# Interface Edits in a Nanobody Designed Against a Kurthia Leucine-Rich Repeat Protein

The target is a leucine-rich repeat family protein from Kurthia.

Target sequence: MFSNAEGQMTCVDLSEQQLTCFPNELFLQTELEELNLSHNQIEEMPAEVGLLQNLSGALHVEYNQMKELPSTIGNLHKLKSLNISHNQFVQIPEEIGMLIQLTHLSIDHNQIMTIPRSFYTLVHLKEFYAGYNQIAEIQDFTPSFSSLEVLDLQANQLKRFPGKMFKCQALKVLNMRGNQVTEVPSELLQLTNLQELDLRDNPIEDVPPWLDILVERGCNVQI

Starting nanobody, numbered sequentially along the chain: QVQLVESGGGLVQPGGSLRLSCAASGFTIGDYYMTWVRQAPGKGPEWIATITTYAITYYDDSTKGRFTISRDNAKNTLYLQMTSLKPEDTALYYCAKGSGGFFPAFVLMFKYRGPGTQVTVSS

Folding the sequences together gives this model.
């Protein structure tokens, strides 16, 4: 536990405490800047999480048993990192798009089937981890997504690459391993910063020869 | 059992260079965000740099351009290459393993750390 210059607790680590409930006493700690509740047995995130509006760093709740993310999550407008991976979430509320300061979002290892349209308002997002879900389609990207460096969509049900991916010009890592993709679009050549491309475990019959252009640029291509 | 052991510190002239190493055991370094932190006498810990699992790097503004974080996963070792060293860089330097993921207010990325290595820059 860490405090600011006035002795107020600003960073709390309650990971690996065998907690079964979100600790209600945390809602009195309004100066809290980071909270780690990972590796517990928490089943619900209460709507009162929206009271923690000074969270300006991270909220990490990975490796729990949570099923629903409350819409009040959108009240955390200073939040930069949200990790909800390894839970039982089925959907992400549209209010995720209110977290305009997010740079890191991890939703992997859940039961999520769709990404909300508001996701594309997260213009500062650098790393997005959404692997091991049930996502069948990703909406077309927009130019607003100019900061994204890591896109990990492994082990989903995607039949094609997300549309207009060339708009993500900062992208360094694309992991599409373990999907249902049959074709690799040549627009990937427009991703001139790409360093890692993982296409393993997809039903790609004919490897396009132009992938060698990515390898010549120094991209680690795995197919 | 997690263990981190830093080395490579020492006395150096202003403008000089040093390469710090952090040998890790008890976990696979490439599976975690790894961080360099320093602490000067009488001051609190100061975040320097973080490297992610996909090797994306983040730097504090005061050392950006002079310091480079890197790792060698085969040797399970983290590095900090320091150049253009200044007396203000004098501190105990240590590496840290986070509990998982990115924590922008770095203190929670500081859960497991080594004993540190001393860097002294004197004119």
């Amino acid at each position: 536990m860490f405090s600011n210059a006035e002795g107020q607790m600003t960073c709390v680590d309650l990971s690996e405490q065998q907690l079964t409930c979100f600790p209600n006493e945390l809602f009195l700690q309004t100066e809290l800047e980071e909270l780690n509740l990972s590796h517990n047995q928490i089943e619900e995130m209460p709507a009162e999480v929206g009271l923690l509006q000074n969270l300006s760093g991270a909220l990490h709740v990975e490796y729990n048993q949570m099923k629903e993310l409350p819409s009040t999550i959108g009240n955390l407008h200073k939040l930069k990192s949200l990790n909800i991976s390894h839970n039982q979430f089925v959907q992400i509320p549209e209010e995720i798009g209110m977290l305009i300061q997010l740079t890191h979002l991890s939703i992997d290892h859940n039961q999520i089937m769709t990404i909300p349209r508001s996701f594309y308002t997260l213009v500062h997002l650098k790393e997005f981890y959404a692997g091991y879900n049930q996502i069948a389609e990703i909406q077309d990207f927009t130019p607003s997504f100019s900061s994204l460096e890591v896109l990990d969509l492994q082990a989903n049900q995607l039949k094609r690459f997300p549309g207009k991916m060339f708009k993500c010009q900062a992208l360094k890592v694309l992991n599409m391993r373990g999907n249902q993709v049959t074709e690799v679009p040549s627009e990937l050549l427009q991703l001139t910063n790409l360093q890692e491309l993982d296409l393993r475990d997809n039903p790609i019959e004919d490897v396009p020869p132009w992938l060698d252009i990515l390898v010549e640029r120094g991209c680690n291509v795995q197919i | 059992q997690v263990q981190l052991v830093e080395s490579g510190g020492g006395l150096v002239q202003p403008g000089g260079s040093l390469r710090l190493s952090c040998a890790a055991s008890g976990f696979t370094i490439g599976d975690y965000y790894m961080t360099w932190v320093r602490q000067a006498p009488g001051k609190g810990p100061e975040w320097i740099a973080t490297i992610t699992t996909y090797a994306i790097t983040y730097y504090d503004d005061s050392t950006k351009g002079r310091f480079t974080i890197s790792r060698d996963n085969a040797k399970n070792t983290l590095y900090l290459q320091m150049t253009s060293l200044k007396p203000e860089d004098t501190a105990l330097y240590y590496c840290a393993k986070g509990s998982g993921g990115f924590f922008p207010a770095f203190v929670l990325m500081f859960k497991y750390r080594g004993p540190g290595t001393q860097v002294t820059v004197s004119s």

All structures and outcomes described here come from computation, and none has been measured by experiment.

## Trial 1. S99D and F103W

As far as binding the target goes, S99D with F103W is predicted to be highly detrimental. In the starting design, which remains the template, CDR3 residue S99 hydrogen-bonds to target N36, while binder F103 lies against target E34, N36, A58 and H60. The variant cannot be placed reliably, so the effects of the new charge and the larger ring cannot be separated.

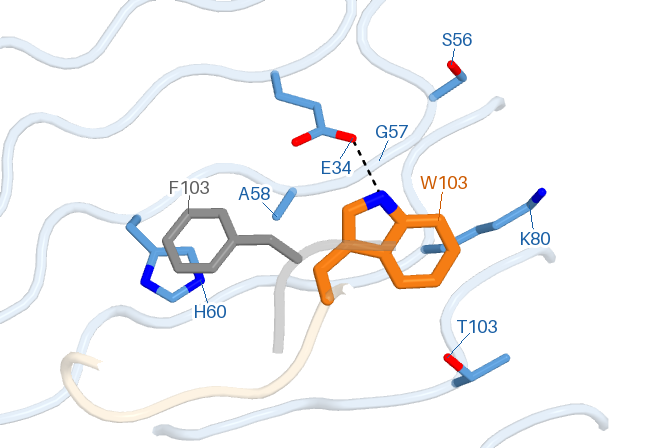
F103W is shown with the old side chain in gray, the new one in orange, and target residues including E34, A58 and H60 in blue. These views use one predicted model apiece and draw its polar contacts as dashes; only those that persist from model to model count as bonds in the text.

## Trial 2. T53V and F102M

Carrying T53V and F102M, the binder is greatly impaired in predicted binding relative to the template. Binder T53, in CDR2, only grazes target Y129. Binder F102 rests on target H104 and makes backbone hydrogen bonds to target H60 and S81. Methionine could in principle keep those bonds, but the variant's pose is uncertain and the loss goes unexplained.

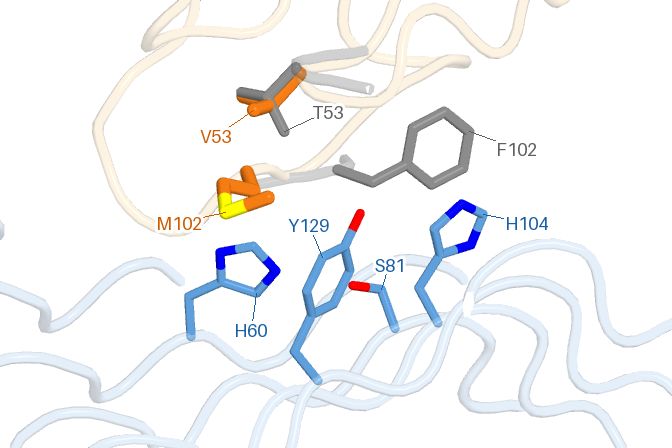
F102M and T53V are overlaid on the earlier pose, near target H60, S81, H104 and Y129.

## Trial 3. Y58N and L108G

The Y58N/L108G form is expected to grip the target far less tightly. Binder Y58 hydrogen-bonds to target H104 and E127, and binder L108 covers target F2, C11, V12 and E34. No dependable pose emerges, but asparagine plausibly lacks tyrosine's reach, and glycine has no side chain to bury.

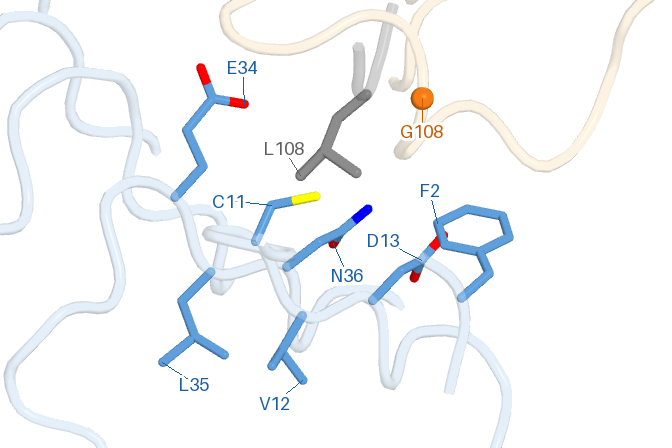
L108G is shown with target F2, C11, V12 and E34.

## Trial 4. F103T and F106I

For the F103T/F106I variant, we would expect weaker binding than the template's. Both edits remove a ring, one seated between target E34 and H60 and the other just brushing target E34. The new contacts are unresolved, although threonine probably covers less of the surface that binder F103 occupies.

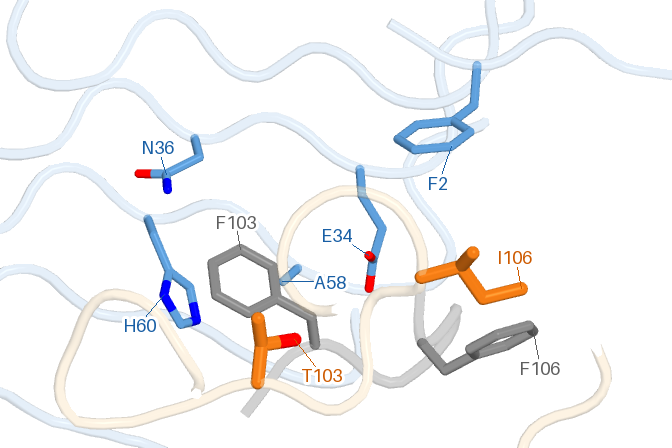
F103T and F106I are overlaid on the earlier pose, near target E34, N36, A58 and H60.

## Trial 5. Y54W and F103L

Y54W with F103L is computed to be strongly detrimental to binding. Binder Y54 lies across target Y129, V150 and V173 and hydrogen-bonds to target D152 and N175, a mixed site well suited to a ring tipped with a hydroxyl. Tryptophan lacks that hydroxyl, and leucine at binder position 103 lacks an aromatic face. Either could matter, and the model settles on no clear pose.

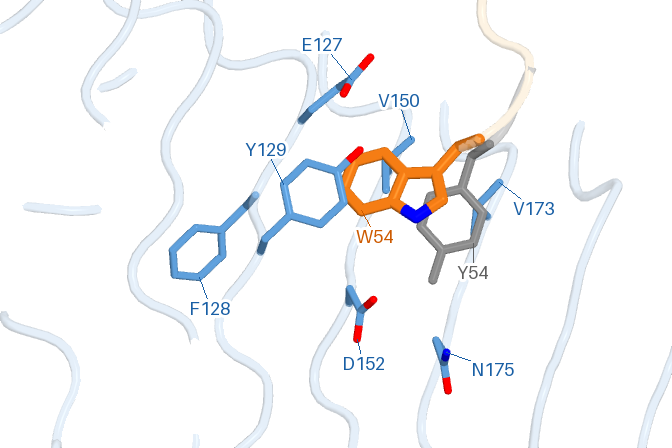
Y54W is overlaid on the earlier pose, among target Y129, V150, D152 and N175.

## Trial 6. S99D, F103W and V107R

With S99D, F103W and V107R, the binder is severely impaired in modelled binding. Binder V107 makes nonpolar contact with target F2 and C11 in the template, but where the arginine would lie is uncertain. Adding it does not rescue the pair of edits from trial 1.

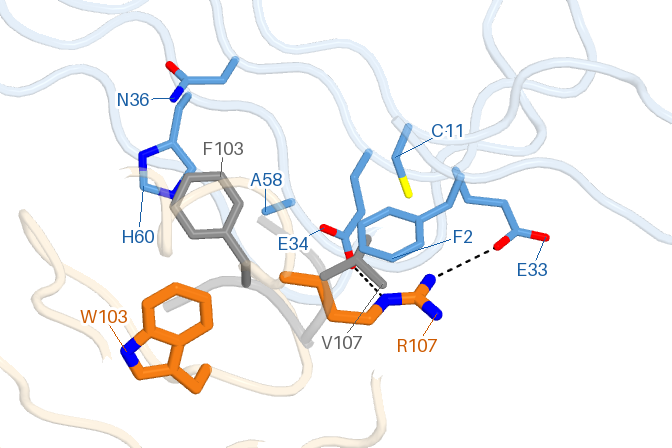
V107R and F103W are shown with target F2, C11, E33, E34 and H60.

## Trial 7. T52G, I56L and Y58F

The T52G/I56L/Y58F form is predicted to hold the target much less tightly. Binder T52 skims target E127, and binder I56 sits against target V150 and K172. Y58F keeps the ring but removes the hydroxyl available to target H104 and E127. That is a plausible cost, though with no trustworthy pose the other edits remain equally suspect.

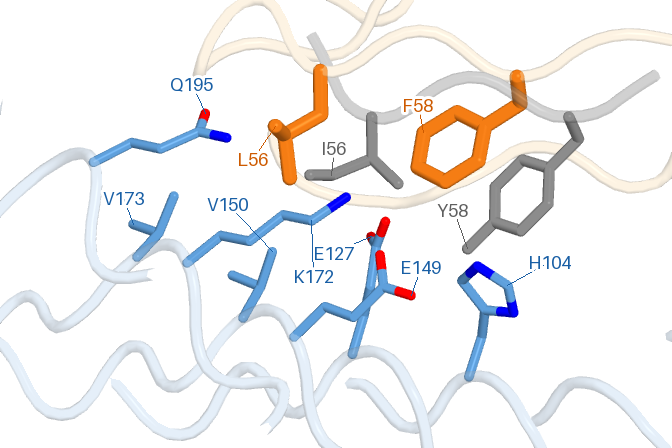
I56L and Y58F are shown with target H104, E127, V150 and K172.

## Trial 8. Y58F, F102L and L108F

For Y58F, F102L and L108F together, expected binding is far weaker than the template's. The binder again loses the Y58 hydroxyl, while giving up a ring beside target H104 and adding bulk near target C11 and V12. The variant's placement is too uncertain to say which change matters.

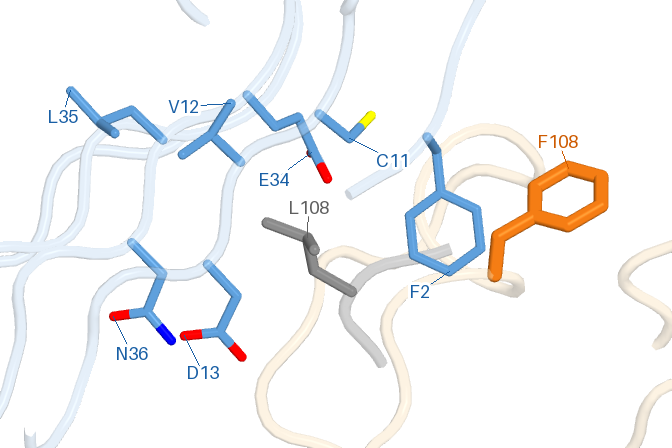
L108F is overlaid on the earlier pose, near target F2, C11, V12 and E34.

## Trial 9. Y54T, F102L and L108K

In predicted binding, the combination of Y54T, F102L and L108K is very detrimental. Threonine is probably too short to reach target D152 and N175, leucine replaces the ring on target H104, and lysine brings charge toward target F2 and V12. These readings rest on the old contacts, since the new ones cannot be assigned.

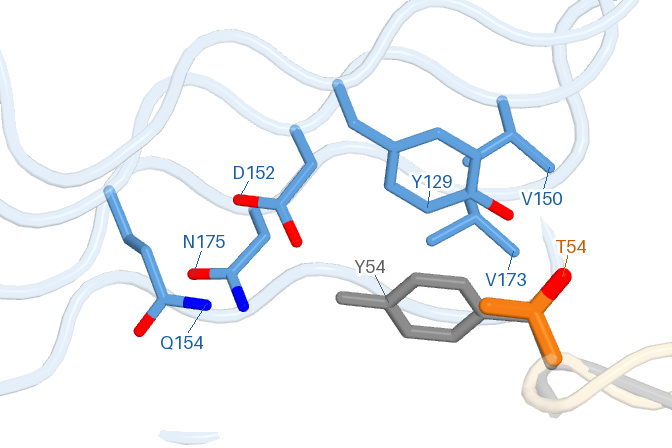
Y54T is overlaid on the earlier pose, among target Y129, D152, V173 and N175.

## Trial 10. G101H, F103W and F106S

Carrying G101H, F103W and F106S, the binder is improved in predicted binding and becomes the template. Where binder G101 hardly meets target H60, H101 leans on target Y129 and makes a backbone hydrogen bond to target N83. Binder W103 keeps target E34 but exchanges target N36, A58 and H60 for G57, K80 and S81. Binder S106 turns a marginal contact with target E34 into a hydrogen bond.

Elsewhere, binder F102 shifts its packing from target H104 to H60, binder P104 takes up target H104, and binder P45 meets target F2. The backbone bonds from binder F102 to target S81 and from binder A105 to target E34 are lost. The gain belongs to the edits jointly, but F103W is evidently acceptable in this company, which casts suspicion on S99D in trials 1 and 6.

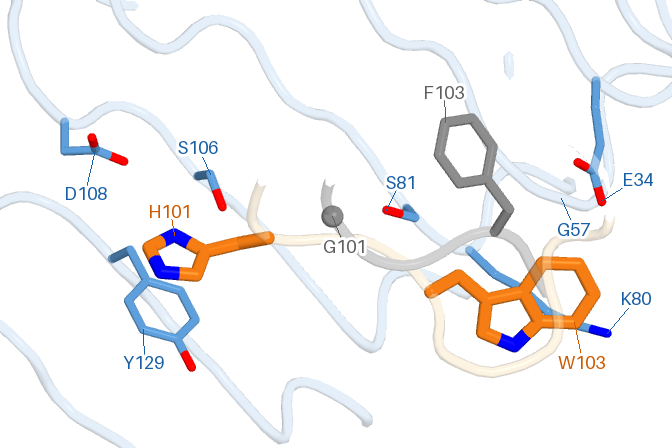
F103W and G101H are shown with target E34, G57, K80, S81 and Y129.

## Trial 11. Y54L and F102M

The Y54L/F102M form is modelled as gripping far less tightly than the new template. Binder L54 retains only target V173, losing the packing against target Y129 and V150 and the hydrogen bonds to target D152 and N175. Binder M102 scarcely reaches target H60. The heavier loss of contacts is at position 54, suggesting that hydrophobicity alone cannot replace tyrosine.

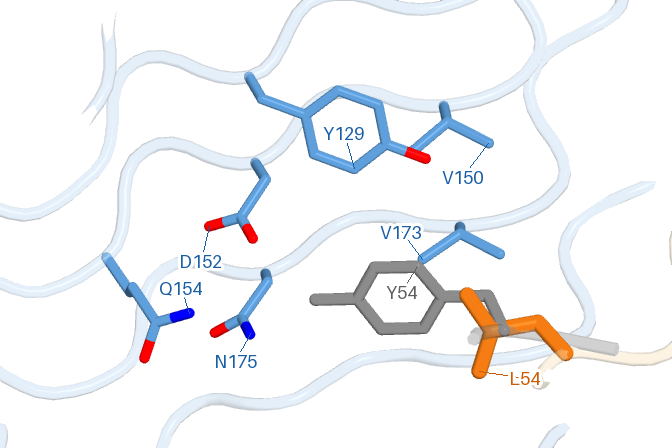
Y54L is shown with target Y129, V150, D152, V173 and N175.

## Trial 12. V107W and Y112M

For the V107W/Y112M variant, we would expect binding to be weaker than the template's. Binder W107 keeps target F2, adding target C11 and a backbone hydrogen bond to target E34. However, binder M112 loses the tyrosine's hydrogen bond to target E16, and binder L108 leaves target V12. The added contacts apparently do not repay the costs of the pair.

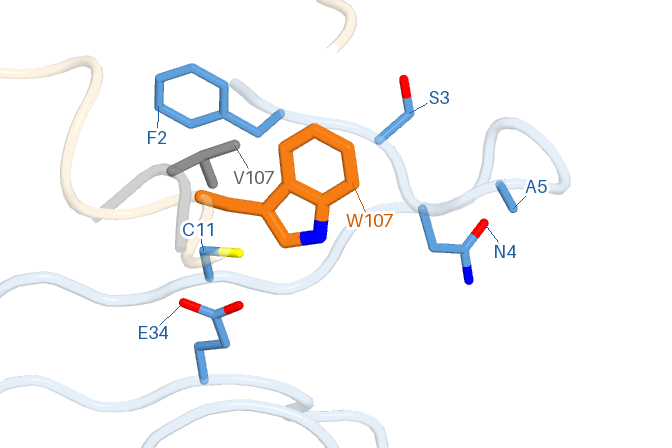
V107W is shown with target F2, C11 and E34.

## Trial 13. F102M and V107R

F102M with V107R is predicted to benefit binding, and both edits pass into the template. Binder M102 rests on target H60, as the phenylalanine does. Binder R107 makes the contacts seen for tryptophan, and adds a hydrogen bond to target T10 and salt bridges to target E33 and E34. Arginine seems to suit a nonpolar patch with an acidic rim, although its contribution is not isolated and it brings no rescue in trial 6.

Binder L108 again leaves target V12, so that loss need not be decisive. The presence of F102M here also points toward Y54L as the liability in trial 11.

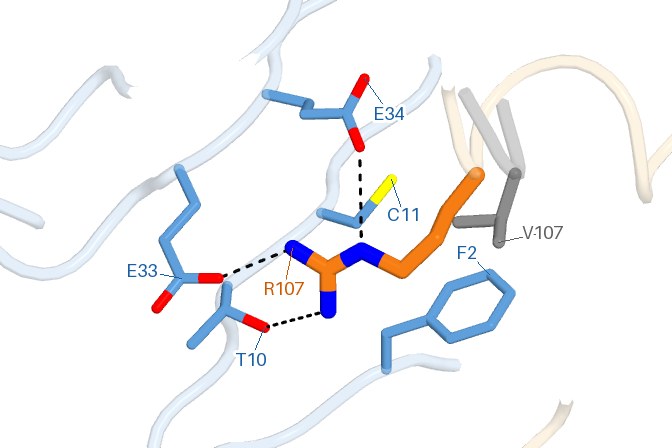
V107R is shown with target F2, T10, C11, E33 and E34.

## Trial 14. Y58G, F110R and Y112F

Bearing Y58G, F110R and Y112F, the binder is greatly impaired in computed binding. Glycine removes the side chain that engages target H104 and E127, and phenylalanine has no hydroxyl to offer target E16. Binder F110 has no persistent target contact, so any effect there may be indirect. The variant yields no reliable pose against which to check these ideas.

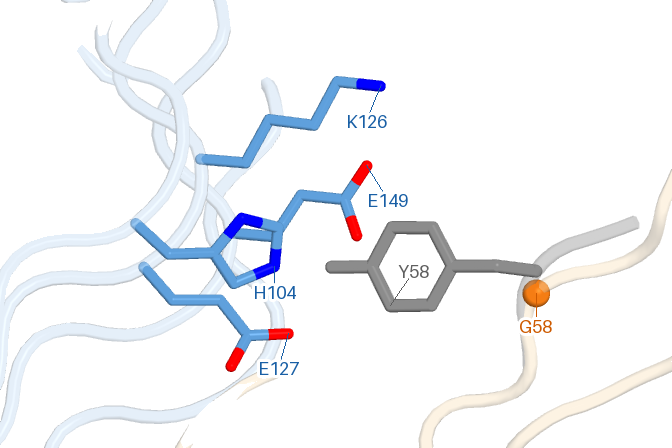
Y58G is shown with target H104, K126, E127 and E149.

## Trial 15. A105R and L108V

The A105R/L108V form is predicted to grip the target more tightly, and it becomes the template. Binder position 105 makes no lasting contact before or after. Binder V108 keeps target C11 and E34 and trades target N36 for D13. Binder M109 now meets target N36, and binder W103 extends onto target A58 and H104.

Against this, binder M102 leaves target H60, and the hydrogen bonds from binder W103 to target S81 and from binder Y112 to target E16 disappear. The loop may settle better overall, but the contacts do not show which edit is responsible.

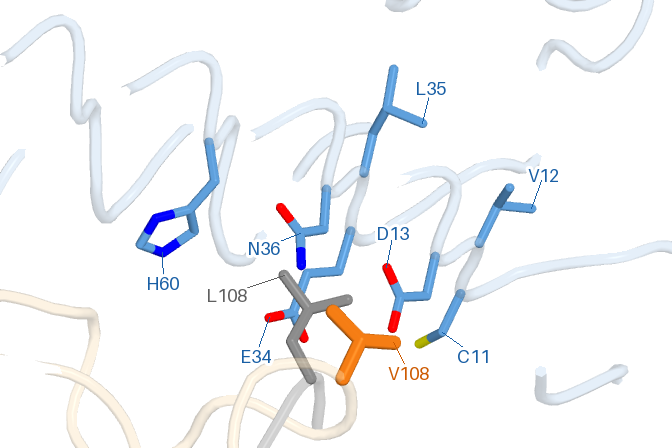
L108V is shown with target C11, D13, E34 and N36.

## Trial 16. Y54W, Y58F and H101D

For the Y54W/Y58F/H101D variant, we would expect far weaker binding than the template's. Both hydrogen-bonding CDR2 tyrosines lose their hydroxyls. Aspartate also replaces the ring that rests on target Y129, bringing negative charge to an already acidic region. Any of these could contribute, and the model cannot place the variant with confidence.

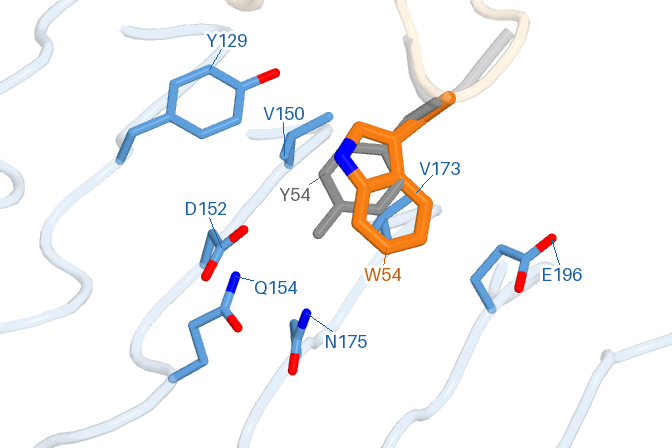
Y54W is overlaid on the earlier pose, among target Y129, D152, V173 and N175.

## The final design and what the target favors

The best design comes from trial 15. It carries G101H, F102M, F103W, A105R, F106S, V107R and L108V, all in CDR3. Its interface is confidently modelled, and its predicted binding is far better than the starting design's.

Final sequence: QVQLVESGGGLVQPGGSLRLSCAASGFTIGDYYMTWVRQAPGKGPEWIATITTYAITYYDDSTKGRFTISRDNAKNTLYLQMTSLKPEDTALYYCAKGSGHMWPRSRVMFKYRGPGTQVTVSS

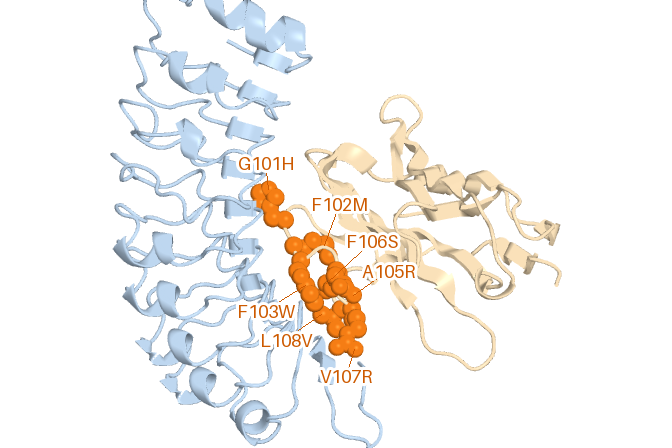
The final complex is shown with the target in pale blue, the binder in pale orange, and the side chains that differ from the start as orange spheres.

The predictions favor keeping tyrosine at binder positions 54 and 58, where each ring packs against the target and the hydroxyls can serve target D152 and N175, and target H104 and E127, respectively. Binder Y33 adds hydrogen bonds to target E127 and Y129, and aliphatic binder I56 covers target V150 and K172.

In CDR3, they favor a histidine at 101 against target Y129, a broad aromatic at 103, and a small hydrogen-bond donor at 106 for target E34. Position 107 suits a long, positive side chain spanning target F2, C11 and E33, with a compact hydrophobic residue beside it at 108. The unedited binder M109 rests on target N36 and H60, and binder K111 pairs with target D13 and E16. Binder positions 102 and 105 end without steady contacts.

The predictions disfavor every variant that replaces binder Y54 or Y58, puts aspartate at 99 or 101, or removes the aromatic ring at 103. Because each trial combines edits, these preferences are inferences and may depend on the neighboring residues.